Side-chain replacements in a minibinder against FliT

FliT is a flagellar protein, here from Pseudomonadota. Its binding site is a surface of helices on which hydrophobic side chains lie among charged ones, and the 63-residue binder meets it mainly through a helix of its own.

Target sequence: MIFATDNNGAIMKLYAAIANQSQVMLDSAKAGNWDELCAAEEQCSKLIHELQAIKEAQQTELNEKERSQHIGYLKKILADDAAIRDITEPRLKQLEEFLRAANNSQKLSNSYGSN

Starting binder sequence: QNKRIITIIVITPSGEIYIIIATIDADDPDDDDFNEIVREAAERKAELIAIENGNGQIIYIYQ

Structure prediction before any mutation:
């Protein structure tokens, strides 16, 4: 559990932290560093959950400056998410094809030996 | 009524089951972007679990 250090900034600090972890995820995906990508994603999910809890527990009112900054964070996070997915989806499709080919080969072997 | 639940199930080739649950607030005032971030994070987590385990069947349940 992390204490919010001061008034008025806790929600904005959470958005900034989420944006930072989103950037770490993107950098890790580009580098092929899968372990770091998964660790950063876990941190990002935890921060999102914390922000959801604050939004549900209390009403927050942002002034015009904070609202503009908040929108900037949201747009950056969404752009990073899209870029990360562009990297990870082809990897998942490659694995699906590899497993299907391996399963077909095993079926032929099993037909002679066990079935 | 105001909340929608996203449940994503990943079944790995070894038969392990992971369940990801995310909640979005349908009444979020004019901030659909945060709800989209929550949805995208849940879907990304499922894809990463599948990739990390050498693939997986992903079942999406949007309520």
């Amino acid at each position: 559990m992390i204490f919010a250090t001061d008034n008025n900034g806790a929600i904005m600090k959470l958005y900034a932290a989420i944006a930072n972890q989103s950037q770490v995820m993107l950098d890790s995906a580009k580098a092929g560093n899968w372990d770091e990508l998964c660790a950063a994603e876990e941190q990002c999910s935890k921060l999102i959950h914390e922000l959801q809890a604050i939004k549900e527990a209390q009403q927050t009112e942002l002034n015009e400056k904070e609202r503009s900054q908040h929108i900037g964070y949201l747009k950056k996070i969404l752009a990073d998410d899209a870029a990360i997915r562009d990297i990870t989806e082809p990897r998942l499709k490659q694995l699906e094809e590899f497993l299907r080919a391996a399963n077909n080969s095993q079926k032929l072997s099993n037909s002679y030996g066990s079935n | 009524q105001n909340k929608r639940i996203i449940t994503i199930i990943v079944i790995t080739p070894s038969g392990e089951i992971y369940i990801i649950i995310a909640t979005i607030d349908a009444d979020d005032p004019d901030d659909d972007d945060f709800n989209e971030i929550v949805r995208e994070a849940a879907e990304r987590k499922a894809e990463l679990i599948a990739i990390e385990n050498g693939n997986g069947q992903i079942i999406y349940i949007y309520q």

All structures and changes in binding described here come from computation, not experiment. Each variant is built on and compared with the reference, the best design so far, which at first is the starting binder.

The first variant carries E52Q in the binder helix, where the glutamate rests against target C38. Predicted affinity is much higher, and this variant becomes the reference. The glutamine keeps that contact and adds hydrogen bonds to target D35 and the backbone of target W34. An amide can donate hydrogen bonds where a carboxylate cannot, and probably also avoids repulsion from D35.

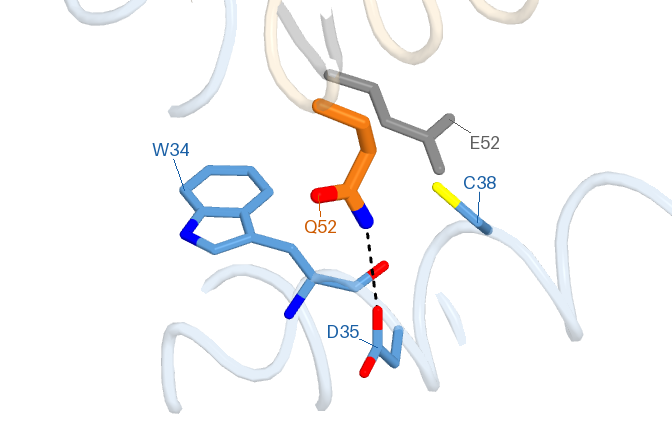
E52Q, with the old side chain in gray, the new one in orange, and target W34, D35 and C38 in blue. Only one of the repeated predictions is pictured each time, with dashes for its possible hydrogen bonds; the text goes by what most predictions agree on, which may be fewer bonds.

F34H changes a phenylalanine early in the helix that lies against target Y15, I48, L51, Q52 and K55. The variant ranks far lower. It has no reliably modelled pose, but a polar imidazole is plausibly a poor match for this largely hydrophobic patch.

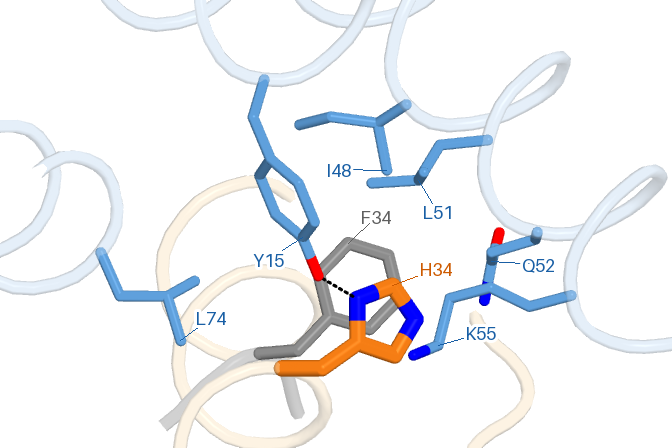
F34H among target Y15, I48, L51, Q52, K55 and L74.

A50L enlarges a helix residue that only grazes target L92. The replacement is predicted to be strongly deleterious. The binder cannot be placed with confidence, so crowding by the leucine is only a guess.

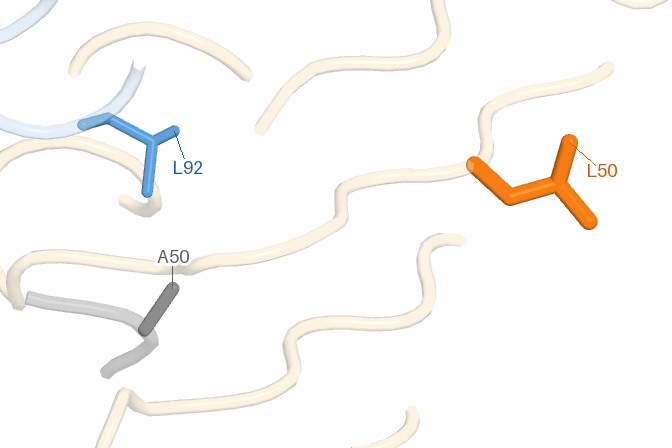
A50L beside target L92, with the variant overlaid on the reference pose.

T23N+K45R alters a strand residue with a backbone hydrogen bond to target Q52 and a helix residue that forms a salt bridge with target E41. The pair ranks worse. Both interactions survive, while binder I51 loses contact with target T88 and binder N55 with target E96. Neither replacement can be blamed individually.

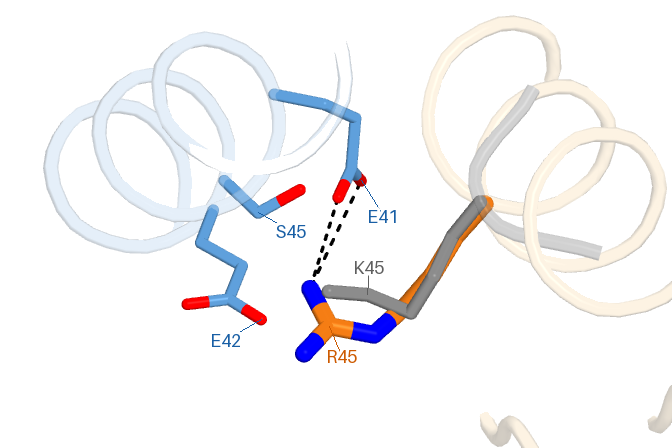
K45R with target E41, E42 and S45.

V38T puts a hydroxyl on a helix residue that lightly brushes target I48 and Q52. Predicted affinity is much lower. Threonine makes the same faint contacts, and small shifts elsewhere explain little. The position may need a nonpolar side chain, perhaps to support the binder's own fold.

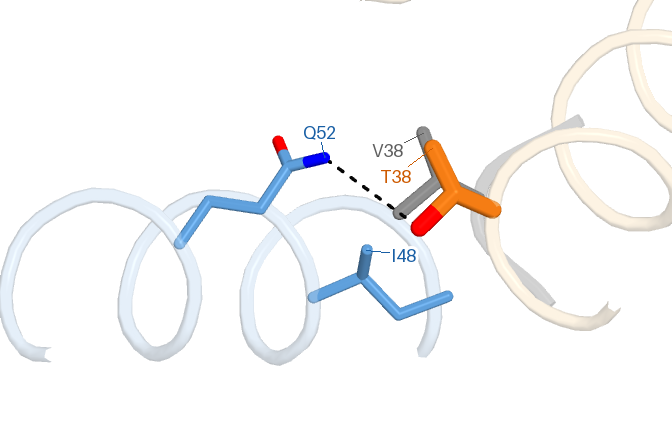
V38T near target I48 and Q52.

Q1Y+Q52V changes the binder's first residue, which has no lasting target contact, and the glutamine hydrogen-bonded to target W34 and D35. This variant ranks far worse, and no dependable pose emerges. Valine's side chain cannot form those hydrogen bonds, a likely cause, although an effect of the tyrosine cannot be excluded.

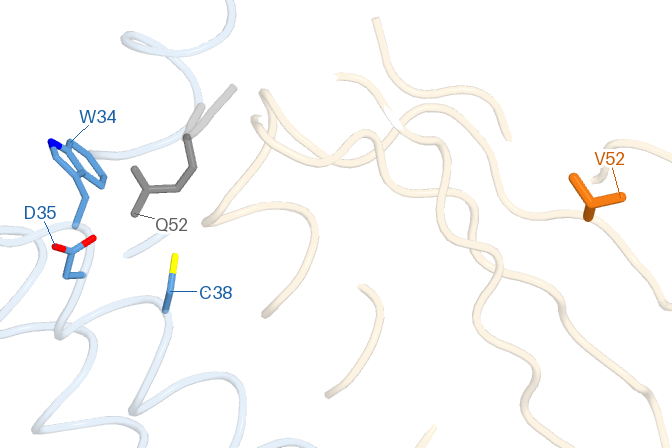
Q52V with target W34, D35 and C38, overlaid on the reference pose.

F34L puts an aliphatic side chain in place of the ring that touches target Y15, I48, L51, Q52 and K55. It is predicted to diminish binding. Leucine retains only L51 and K55, which suggests that hydrophobicity is not enough without the ring's breadth.

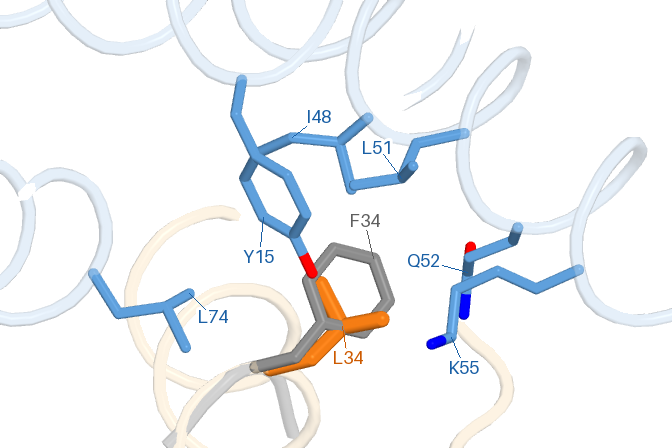
F34L among target Y15, I48, L51, Q52, K55 and L74.

V38S returns to the valine at the edge of target I48 and Q52. The variant ranks far lower, with no trustworthy pose to inspect. Serine is polar like threonine, and smaller, so the loss of nonpolar bulk is again a plausible reason.

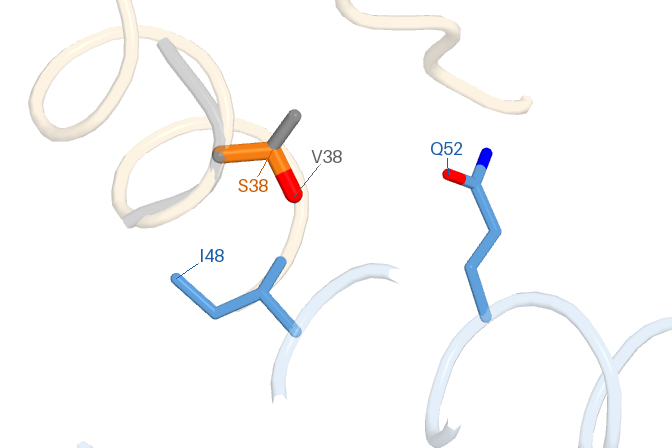
V38S near target I48 and Q52.

E47R+Q52K makes two helix positions basic. Binder E47 touches target L92, while binder Q52 hydrogen-bonds to target W34 and D35 and touches C38. The pair is predicted to boost binding, and both replacements enter the reference. R47 lies against target R85 and E89 and hydrogen-bonds to T88, while K52 trades the glutamine's contacts for a salt bridge with target D35. Positive charge near the acidic D35 and E89 may outweigh repulsion from R85, but the share of each replacement is unknown.

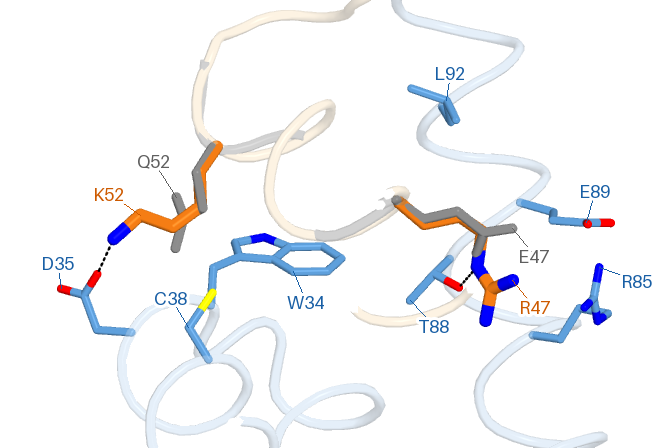
E47R+Q52K with target W34, D35, C38, R85, T88, E89 and L92.

In E40F+N55S, the helix glutamate being replaced touches target D81 and forms a salt bridge with R85, and the loop asparagine touches target L95 and E96. Predicted affinity is far lower. The pose is uncertain, and although phenylalanine seems ill suited to such charged neighbours, either replacement could be responsible.

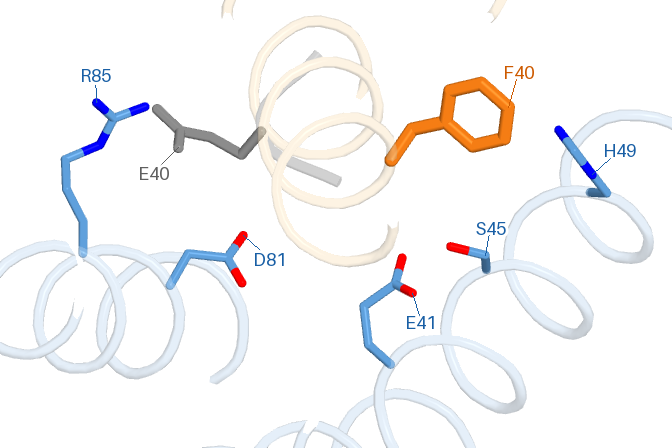
E40F overlaid on the reference pose, with target E41, S45, H49, D81 and R85.

N55G removes the loop side chain that rests on target L95 and E96. The variant ranks higher and becomes the reference. Glycine only skims target L92, L95 and L99, so contacts do not explain the gain. It may allow a backbone turn that suits the end of the helix.

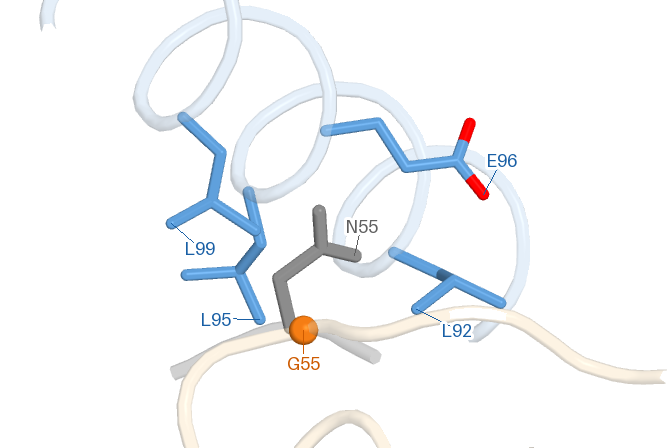
N55G with target L92, L95, E96 and L99.

E40R reverses the charge of the glutamate that pairs with target R85 while sitting close to the acidic D81. The replacement is predicted to be neutral and is not kept. Arginine forms a salt bridge with target D81 and touches L78, but now lies near R85. One attraction and one repulsion seem to be exchanged for another of each.

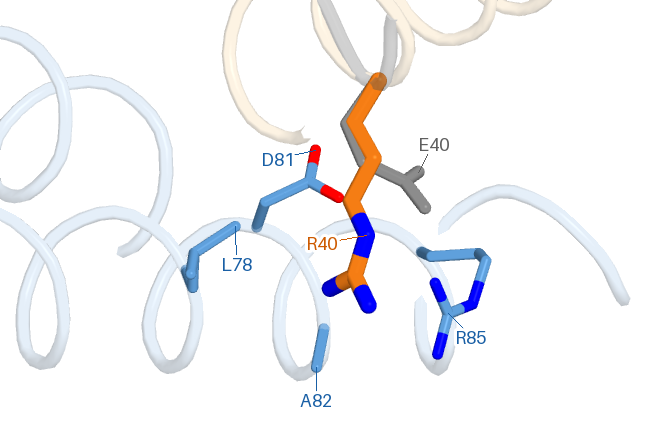
E40R with target L78, D81, A82 and R85.

V38I adds a carbon to the valine in marginal contact with target I48 and Q52. It ranks about the same, and valine stays. Isoleucine meets target Q52 more fully, to no evident benefit. Set beside threonine and serine, it suggests that nonpolar character matters more here than closer contact.

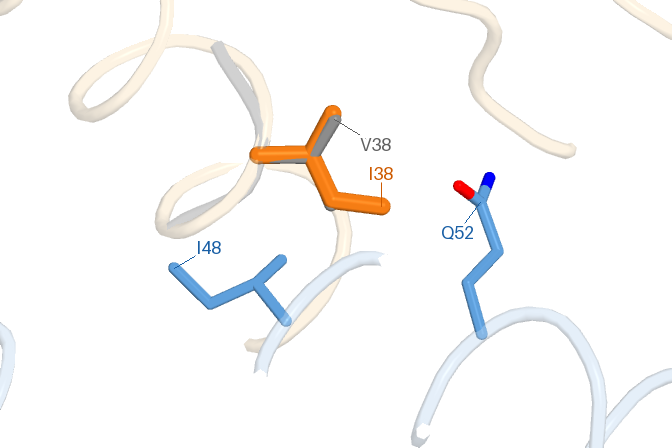
V38I near target I48 and Q52.

D31N takes the charge from a loop residue that forms a salt bridge with target K55. Predicted affinity is essentially unchanged, and the reference stands. Asparagine hydrogen-bonds to the same lysine, apparently an adequate substitute.

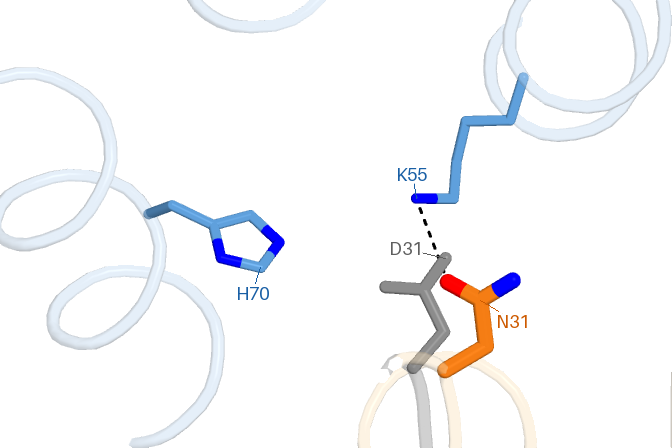
D31N with target K55 and H70.

R47L replaces the arginine that lies along target R85, E89 and L92 and hydrogen-bonds to T88. The variant ranks about level with the reference, which keeps arginine. Leucine still touches E89 and L92, while binder E43 gains a salt bridge with target R85 and binder A50 meets target L92. These gains may offset the lost hydrogen bond, and a positive charge at position 47 appears dispensable.

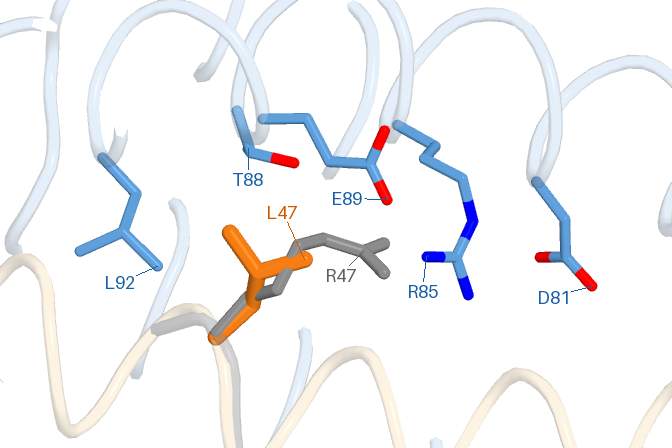
R47L with target D81, R85, T88, E89 and L92.

F34V places a short, branched side chain where the ring spans target Y15, I48, L51, Q52 and K55. It ranks worse. Valine scarcely reaches Y15, L51 and K55, so, like leucine, it probably covers too little of the patch.

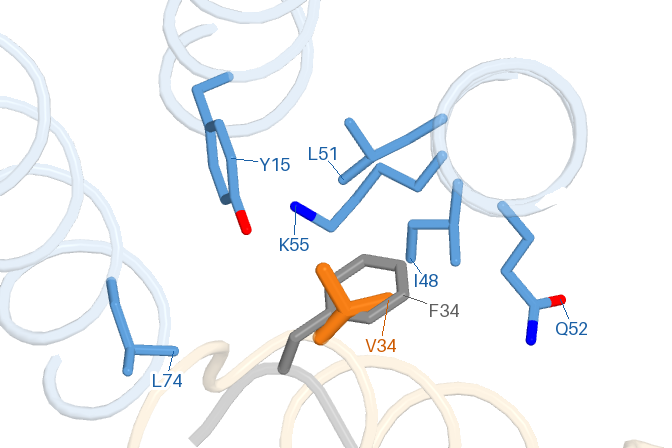
F34V among target Y15, I48, L51, Q52, K55 and L74.

The best design overall carries E47R+E52K+N55G relative to the start, with position 52 having passed through glutamine. It ranks far higher than the starting binder, and its interface is predicted with confidence.

Final binder sequence: QNKRIITIIVITPSGEIYIIIATIDADDPDDDDFNEIVREAAERKARLIAIKNGGGQIIYIYQ

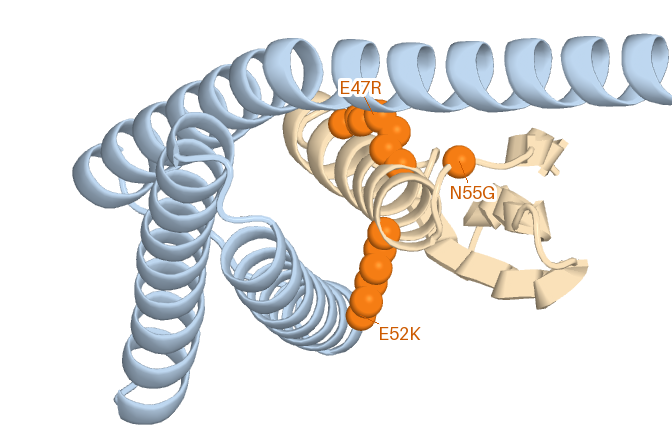
The final complex, with the target in pale blue, the binder in pale orange, and side chains that differ from the start as orange spheres.

Against this target, the predictions favor a helix with a hydrophobic face. Binder F34 covers the patch around target Y15 and L51, binder I37 meets target L74, I77 and L78, binder L48 meets target L37 and E41, and binder I51 lies among target W34, L92 and L95. Alongside them, binder R44 and K45 form salt bridges with target D81 and E41, respectively.

Among the binder positions varied, the predictions favor phenylalanine at 34, valine or isoleucine at 38, alanine over leucine at 50, and glycine at 55. Position 52 does best with a partner for target D35, either glutamine or, as tested together with E47R, lysine. There is more freedom at 31 (aspartate or asparagine), 40 (glutamate or arginine) and 47 (arginine or leucine). The predictions argue against smaller or more polar side chains at 34, hydroxyl groups at 38 and negative charge at 52.